# Editing a minibinder against a Porphyromonas protein

The target is a prolyl-tRNA synthetase associated domain-containing protein from Porphyromonas.

Target sequence: MDKQAIYDYLQERHIDYQLTEHAAAHSMTTLSELGLPHPEAMAKNIFVRDDRHERFYLITLRGDKRVKLNKFKRLYGTRTLTFASEEELERILGLKAGSVSPLGLLHDPTHQVELYLDSEYAAEGALIGIHPCDNTATLCLPVRSLVELLRAEGKGIHFVDAAQLW

Starting binder: DENELEFTLFNPITNSSRPIRVEKDDLEAIERVLRKYKENPDLELFVSSSDDDDDFYEEAVSALLGD

The two are predicted to dock like this:
Amino acid sequence: MDKQAIYDYLQERHIDYQLTEHAAAHSMTTLSELGLPHPEAMAKNIFVRDDRHERFYLITLRGDKRVKLNKFKRLYGTRTLTFASEEELERILGLKAGSVSPLGLLHDPTHQVELYLDSEYAAEGALIGIHPCDNTATLCLPVRSLVELLRAEGKGIHFVDAAQLW
Amino acid sequence: DENELEFTLFNPITNSSRPIRVEKDDLEAIERVLRKYKENPDLELFVSSSDDDDDFYEEAVSALLGD
């Protein structure tokens, strides 16, 4: 899906979102100048796979959080993890390099990817800032809406405590 | 390869990553990766190994960075 297809998909489901269209940001300074309505809600998205290319994990954290993959490995009992390749990103999530987003799970019909979402996003009324699979726009929407959308599409979602992963 | 480390320089602003493989005993290559990481405050550094020494290398890298 391109970004317009994402907008159409959300509108068809009556999901409210705030949209900011912008030039691609390549630095924190440029990002901070975009005038995003909720910059504190921006997520980072880390797409990793095991050493056998069999299991895939999308780790979505609030932007100020960090993760160590060996701690994720121990906590969830995974094999050794590394970042998925550009080929895997395009094949599995339909995303180009640099456009990783939880909305890419809509392109995973076999449910190969498990979403691990920062537990701070589980707070009542929480918002999340993510790209619509394109880094020239940013959506801000209720986390509840995103979770309900993905669960309705059959996607597995886990909440994680980022403090246990660093 | 059990004799290699894989570093990933991740940019959370663009959601992009760049893998860099180095030999475990190639200290100059390791230092070049760490310098590139420190020179760009937007980057995050990940390290992995094909053996079971991941914790050792995570701690060693943290020490070299002064964390």

All structures and outcomes here are computed rather than measured, and real binding may differ.

## T8N and L45M

With T8N and L45M, predicted binding stays put, so the starting design remains the baseline. Binder N8 rests against target F83 as threonine did, and M45, like leucine, only grazes target R66.

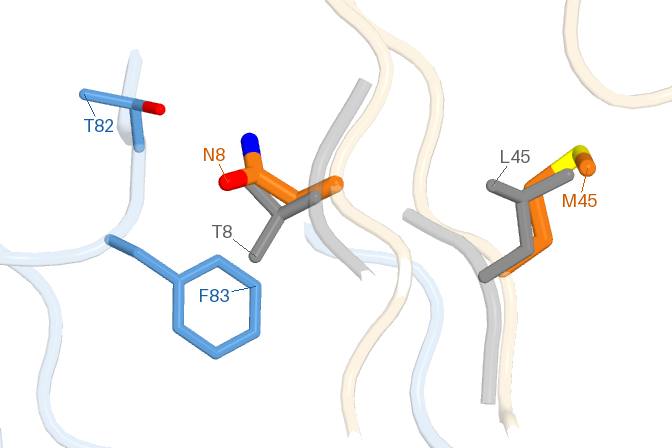
T8N and L45M near target T82 and F83, with old side chains gray, new ones orange and target residues blue. Only one of the repeated predictions is pictured each time, with dashes for its possible hydrogen bonds; the text counts only contacts that most of the models share.

## F10L and D42Y

The F10L and D42Y edits severely compromise predicted affinity and are dropped. Binder F10 lay against target I46 and F83, whereas the smaller leucine scarcely reaches I46. Y42 loses the aspartate's packing and its hydrogen bond to the target M28 backbone. Either loss could be responsible.

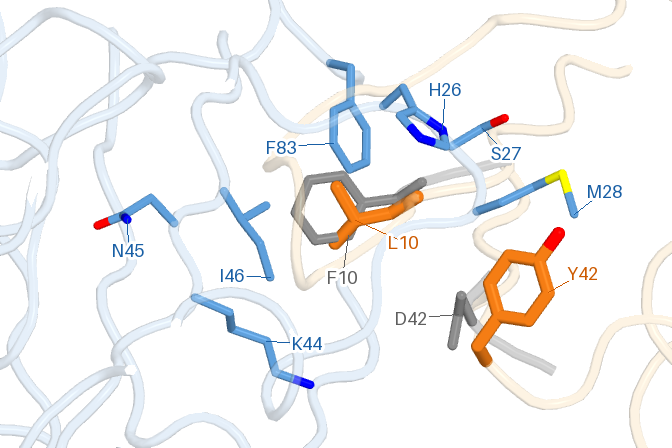
F10L and D42Y with target S27, M28, I46 and F83.

## E44D and E58R

The predicted effect of E44D and E58R is unfavorable, and neither is kept. Binder D44 retains the salt bridges to target K44 and R66 but loses the longer glutamate's packing. R58 leaves target K68 and N70, perhaps repelled by the lysine.

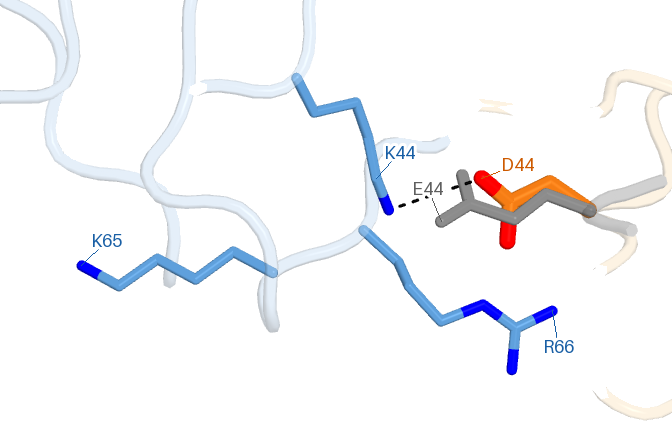
E44D with target K44, K65 and R66.

## F46Y and S62D

If F46Y and S62D are introduced, little change in binding is expected. Binder Y46 keeps the hydrophobic contacts with target V67, L69 and F83 and adds I46, while D62 forms a salt bridge with target K68. These additions bring no clear benefit, and the baseline stands.

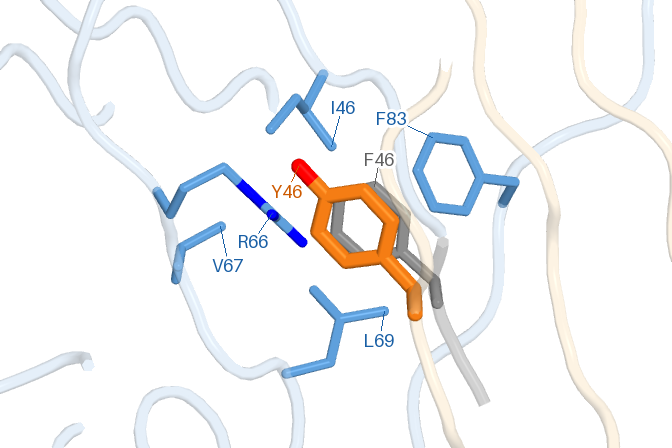
F46Y with target I46, V67, L69 and F83.

## L45M and S62V

After L45M and S62V, the modelled interface is plausibly as stable as before. Binder M45 gains a backbone hydrogen bond to target R66, and V62 gives up serine's marginal contact with target K68. Neither edit is retained.

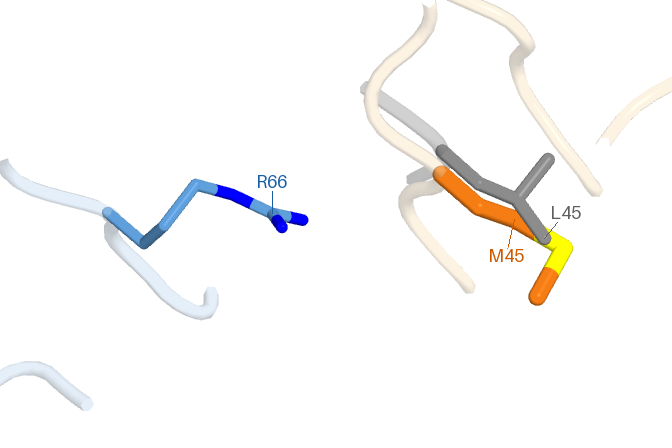
L45M beside target R66.

## I13M and S48A

For predicted binding, I13M and S48A are detrimental, and both are discarded. Binder M13 still covers target H26, S27, M28 and L31 but misses A25. A48 loses serine's light touch on target L81. Such small differences do not clearly explain the decline.

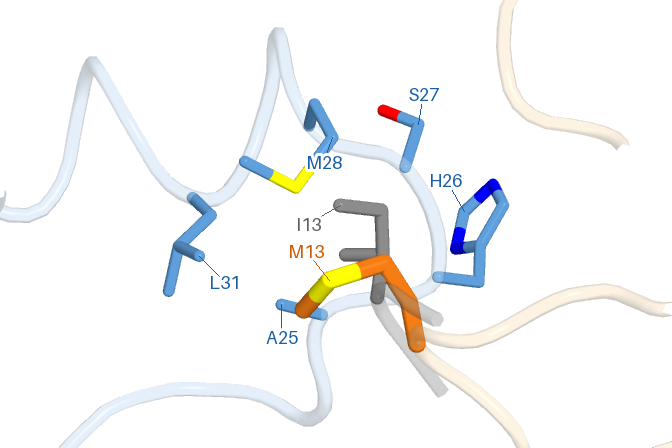
I13M with target A25, H26, S27, M28 and L31.

## S17M and F46D

With S17M and F46D, predicted binding holds roughly level, leaving the baseline unchanged. Binder M17 meets target F83 as serine did. D46 loses target V67 but keeps L69 and F83. Tolerance of a charge on this hydrophobic surface is surprising, though the binder shifts position, which may compensate.

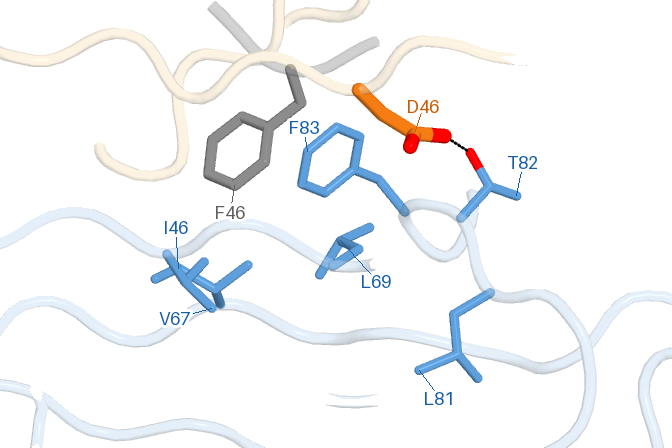
F46D with target I46, V67, L69 and F83.

## N15E and E58D

The N15E and E58D edits boost predicted affinity, and this variant becomes the baseline. Binder N15 made a backbone-to-backbone hydrogen bond with target G98. E15 instead hydrogen-bonds to the backbone of target G98, S99 and V100, and adds packing against A97. A carboxylate suits a loop presenting backbone NH groups, which may explain the fit.

The shorter D58 preserves contact with target K68 and N70 and hydrogen-bonds to N70, as binder D55 previously did. Binder V47 also gains a backbone hydrogen bond to that residue. Neither edit can be credited alone.

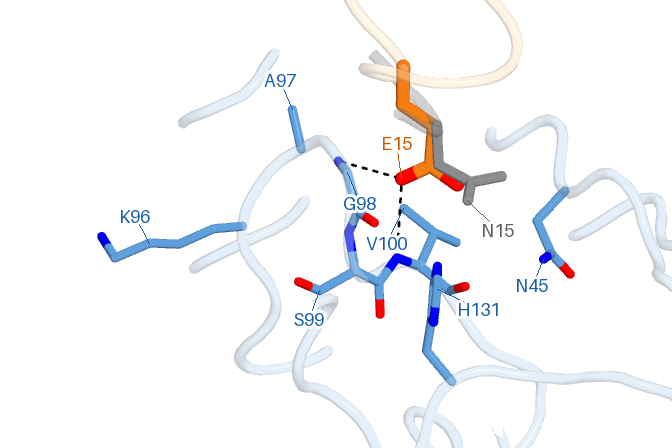
N15E with target A97, G98, S99 and V100.

## F10Y and I13L

The predicted effect of F10Y and I13L is essentially null, so neither is adopted. Binder Y10 stays against target F83, trading I46 packing for a hydrogen bond to the target N45 backbone. L13 loses target A25, as methionine did, suggesting that this contact is dispensable.

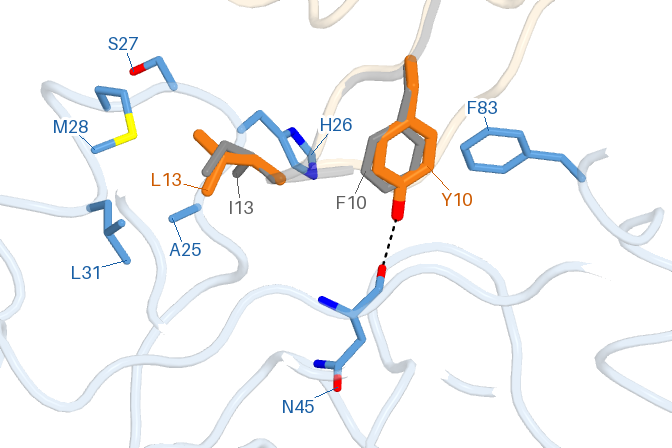
I13L and F10Y with target A25, H26, M28, N45 and F83.

## D42E and D54N

Introducing D42E and D54N is expected to leave binding about the same, and the baseline stays. Binder D42 now only brushes target S27 and M28, so E42 forfeits little by losing contact. N54 gives up a salt bridge to target K73, which therefore appears unnecessary.

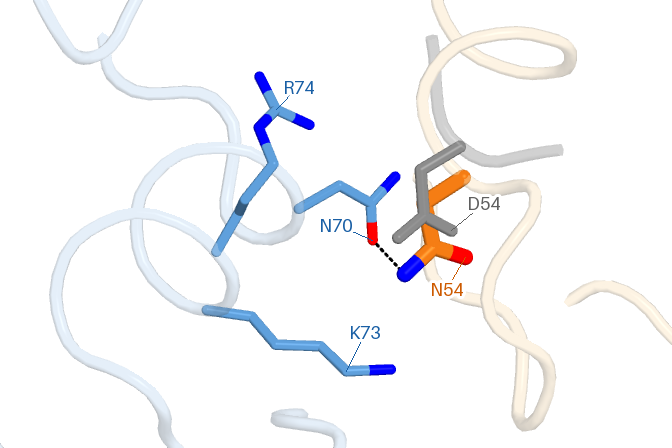
D54N with target N70, K73 and R74.

## D42V and E44K

After D42V and E44K, the modelled interface is plausibly far less stable, and the variant is rejected. The binder cannot be placed reliably, so its new contacts are unknown. Putting lysine where binder E44 paired with target K44 and R66 probably causes repulsion, although D42V may contribute.

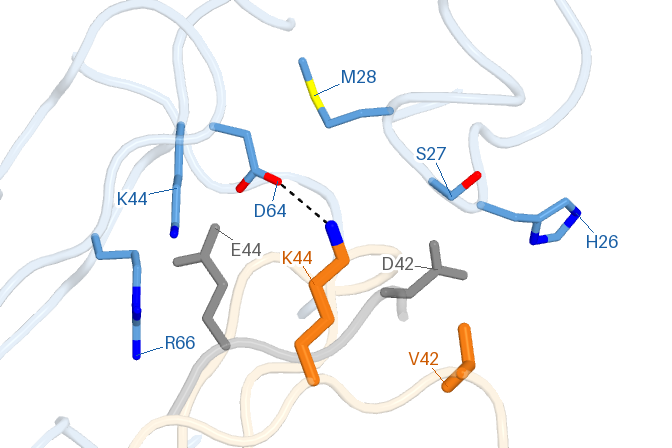
E44K and D42V near target S27, M28, K44 and R66.

## S50K and D54G

For predicted binding, S50K and D54G are beneficial, and both join the baseline. Binder S50 only grazed target T80, and K50 lightly touches D51 and K73 as well. G54 replaces the aspartate's packing and K73 salt bridge with a backbone hydrogen bond to target N70. Removing the side chain may let the helix approach more closely, which asparagine would not allow, but the lysine's share is unresolved.

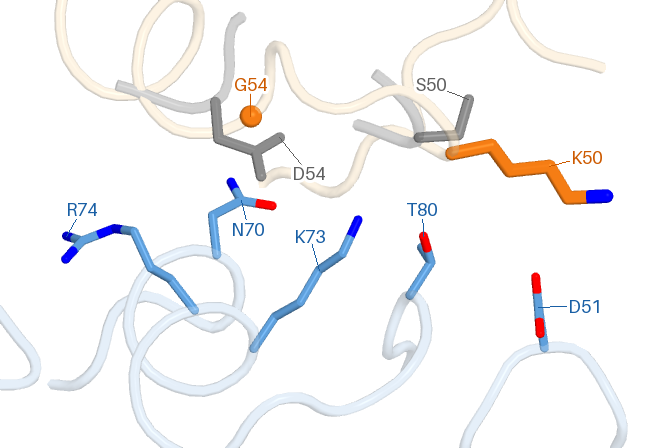
D54G and S50K with target D51, N70, K73 and T80.

## F46Y and S49V

With F46Y and S49V, predicted binding falls sharply, and both are set aside. Binder Y46 loses target L69, and V49 lacks the backbone hydrogen bond that serine made to target T80. Binder V47 also loses its bond to target N70. Since F46Y was tolerated on an earlier baseline, suspicion falls on valine, whose branched side chain may distort the loop.

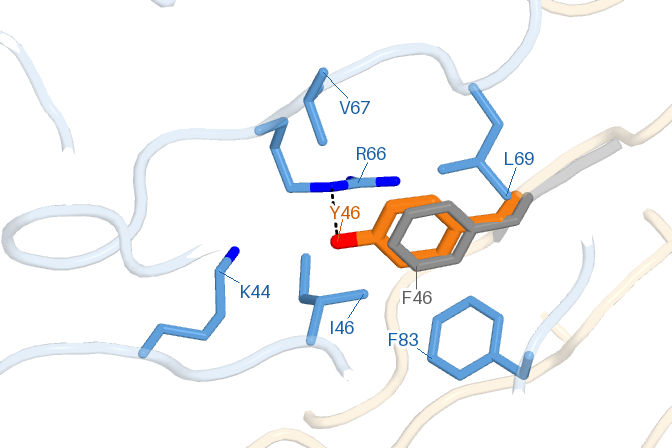
F46Y with target I46, V67, L69 and F83.

## S49V and S62D

The S49V and S62D edits greatly compromise predicted affinity, so the baseline is retained. Binder V49 loses the target T80 bond and the binder shifts. D62, where serine had no stable contact, forms a salt bridge with target R66 and meets W166, but binder E6, E44 and F46 all shed contacts. The repeated decline implicates S49V, although it is never tested alone.

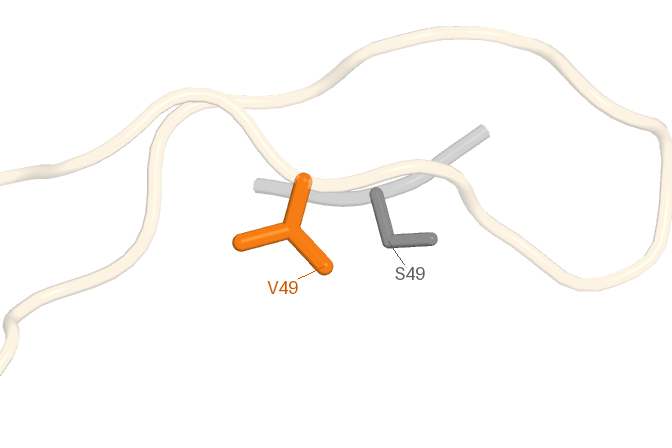
S49V, with no target residue near enough to draw.

## Y37T and D58Y

The predicted effect of Y37T and D58Y is strongly unfavorable, and neither is kept. Binder T37 loses only a glancing contact with target R66. Y58 abandons target K68 and N70, and the backbone bonds from binder S49 and G54 disappear too. As with arginine, a bulky, nonacidic residue at 58 seems a poor match.

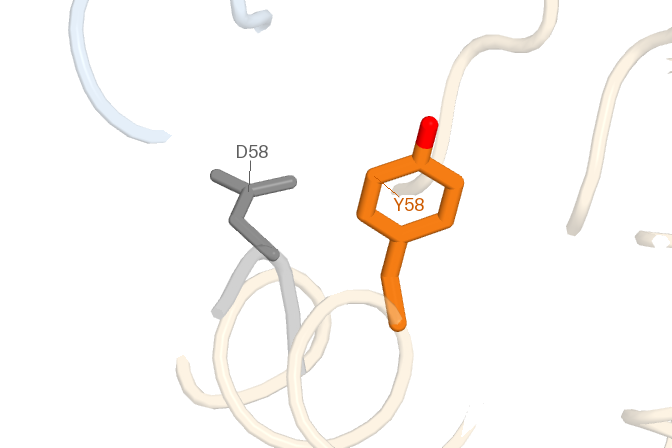
D58Y, with the old binder laid onto the new pose and no target residue near enough to draw.

## E6D and S48H

If E6D and S48H are introduced, binding is expected to weaken, so both are left out. The shorter binder D6 loses the hydrogen bond to target T82. H48 keeps serine's bond to the target L81 backbone and adds packing against L69 and F83, yet binder S49 and G54 lose their backbone bonds. The larger ring may displace its neighbors.

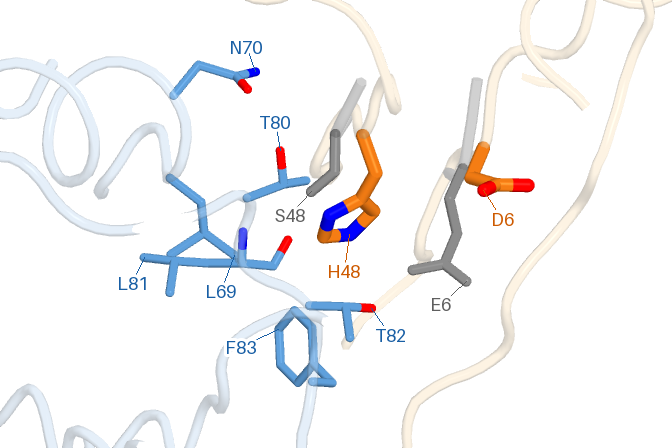
S48H and E6D with target L69, T80, L81, T82 and F83.

## The resulting design

The best design carries N15E, S50K, D54G and E58D. Its predicted binding is far better than that of the starting design, and its interface is modelled with confidence.

Final binder: DENELEFTLFNPITESSRPIRVEKDDLEAIERVLRKYKENPDLELFVSSKDDDGDFYDEAVSALLGD

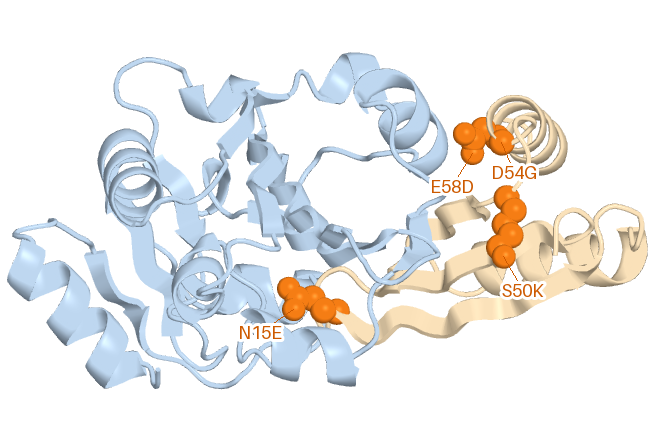
The whole final complex, with the target pale blue, the binder pale orange and side chains that differ from the start as orange spheres.

## What this target wants

The predictions favor acidic residues at three binder positions: glutamate at 15 against the backbone of target G98 to V100, glutamate at 44 between target K44 and R66, and aspartate at 58 beside target K68 and N70. Because every variant pairs edits, these preferences are inferences.

Target I46 and F83 are covered by binder F10 and F46. An aromatic ring appears preferable at 10, while 46 is more permissive. Isoleucine or leucine at binder 13 suits the target's H26 to M28 segment.

Near target N70, T80 and L81, the predictions favor small residues that accommodate backbone hydrogen bonds: serine at binder 48 and 49, and glycine at 54, accompanied by lysine at 50. Glutamate at binder 6 reaches target T82.

They argue against lysine at binder 44, valine at 49, and arginine or tyrosine at 58, and less clearly against nonacidic residues at 42. Extra contacts from 48 or 62 bring no evident gain, especially when existing backbone bonds are lost.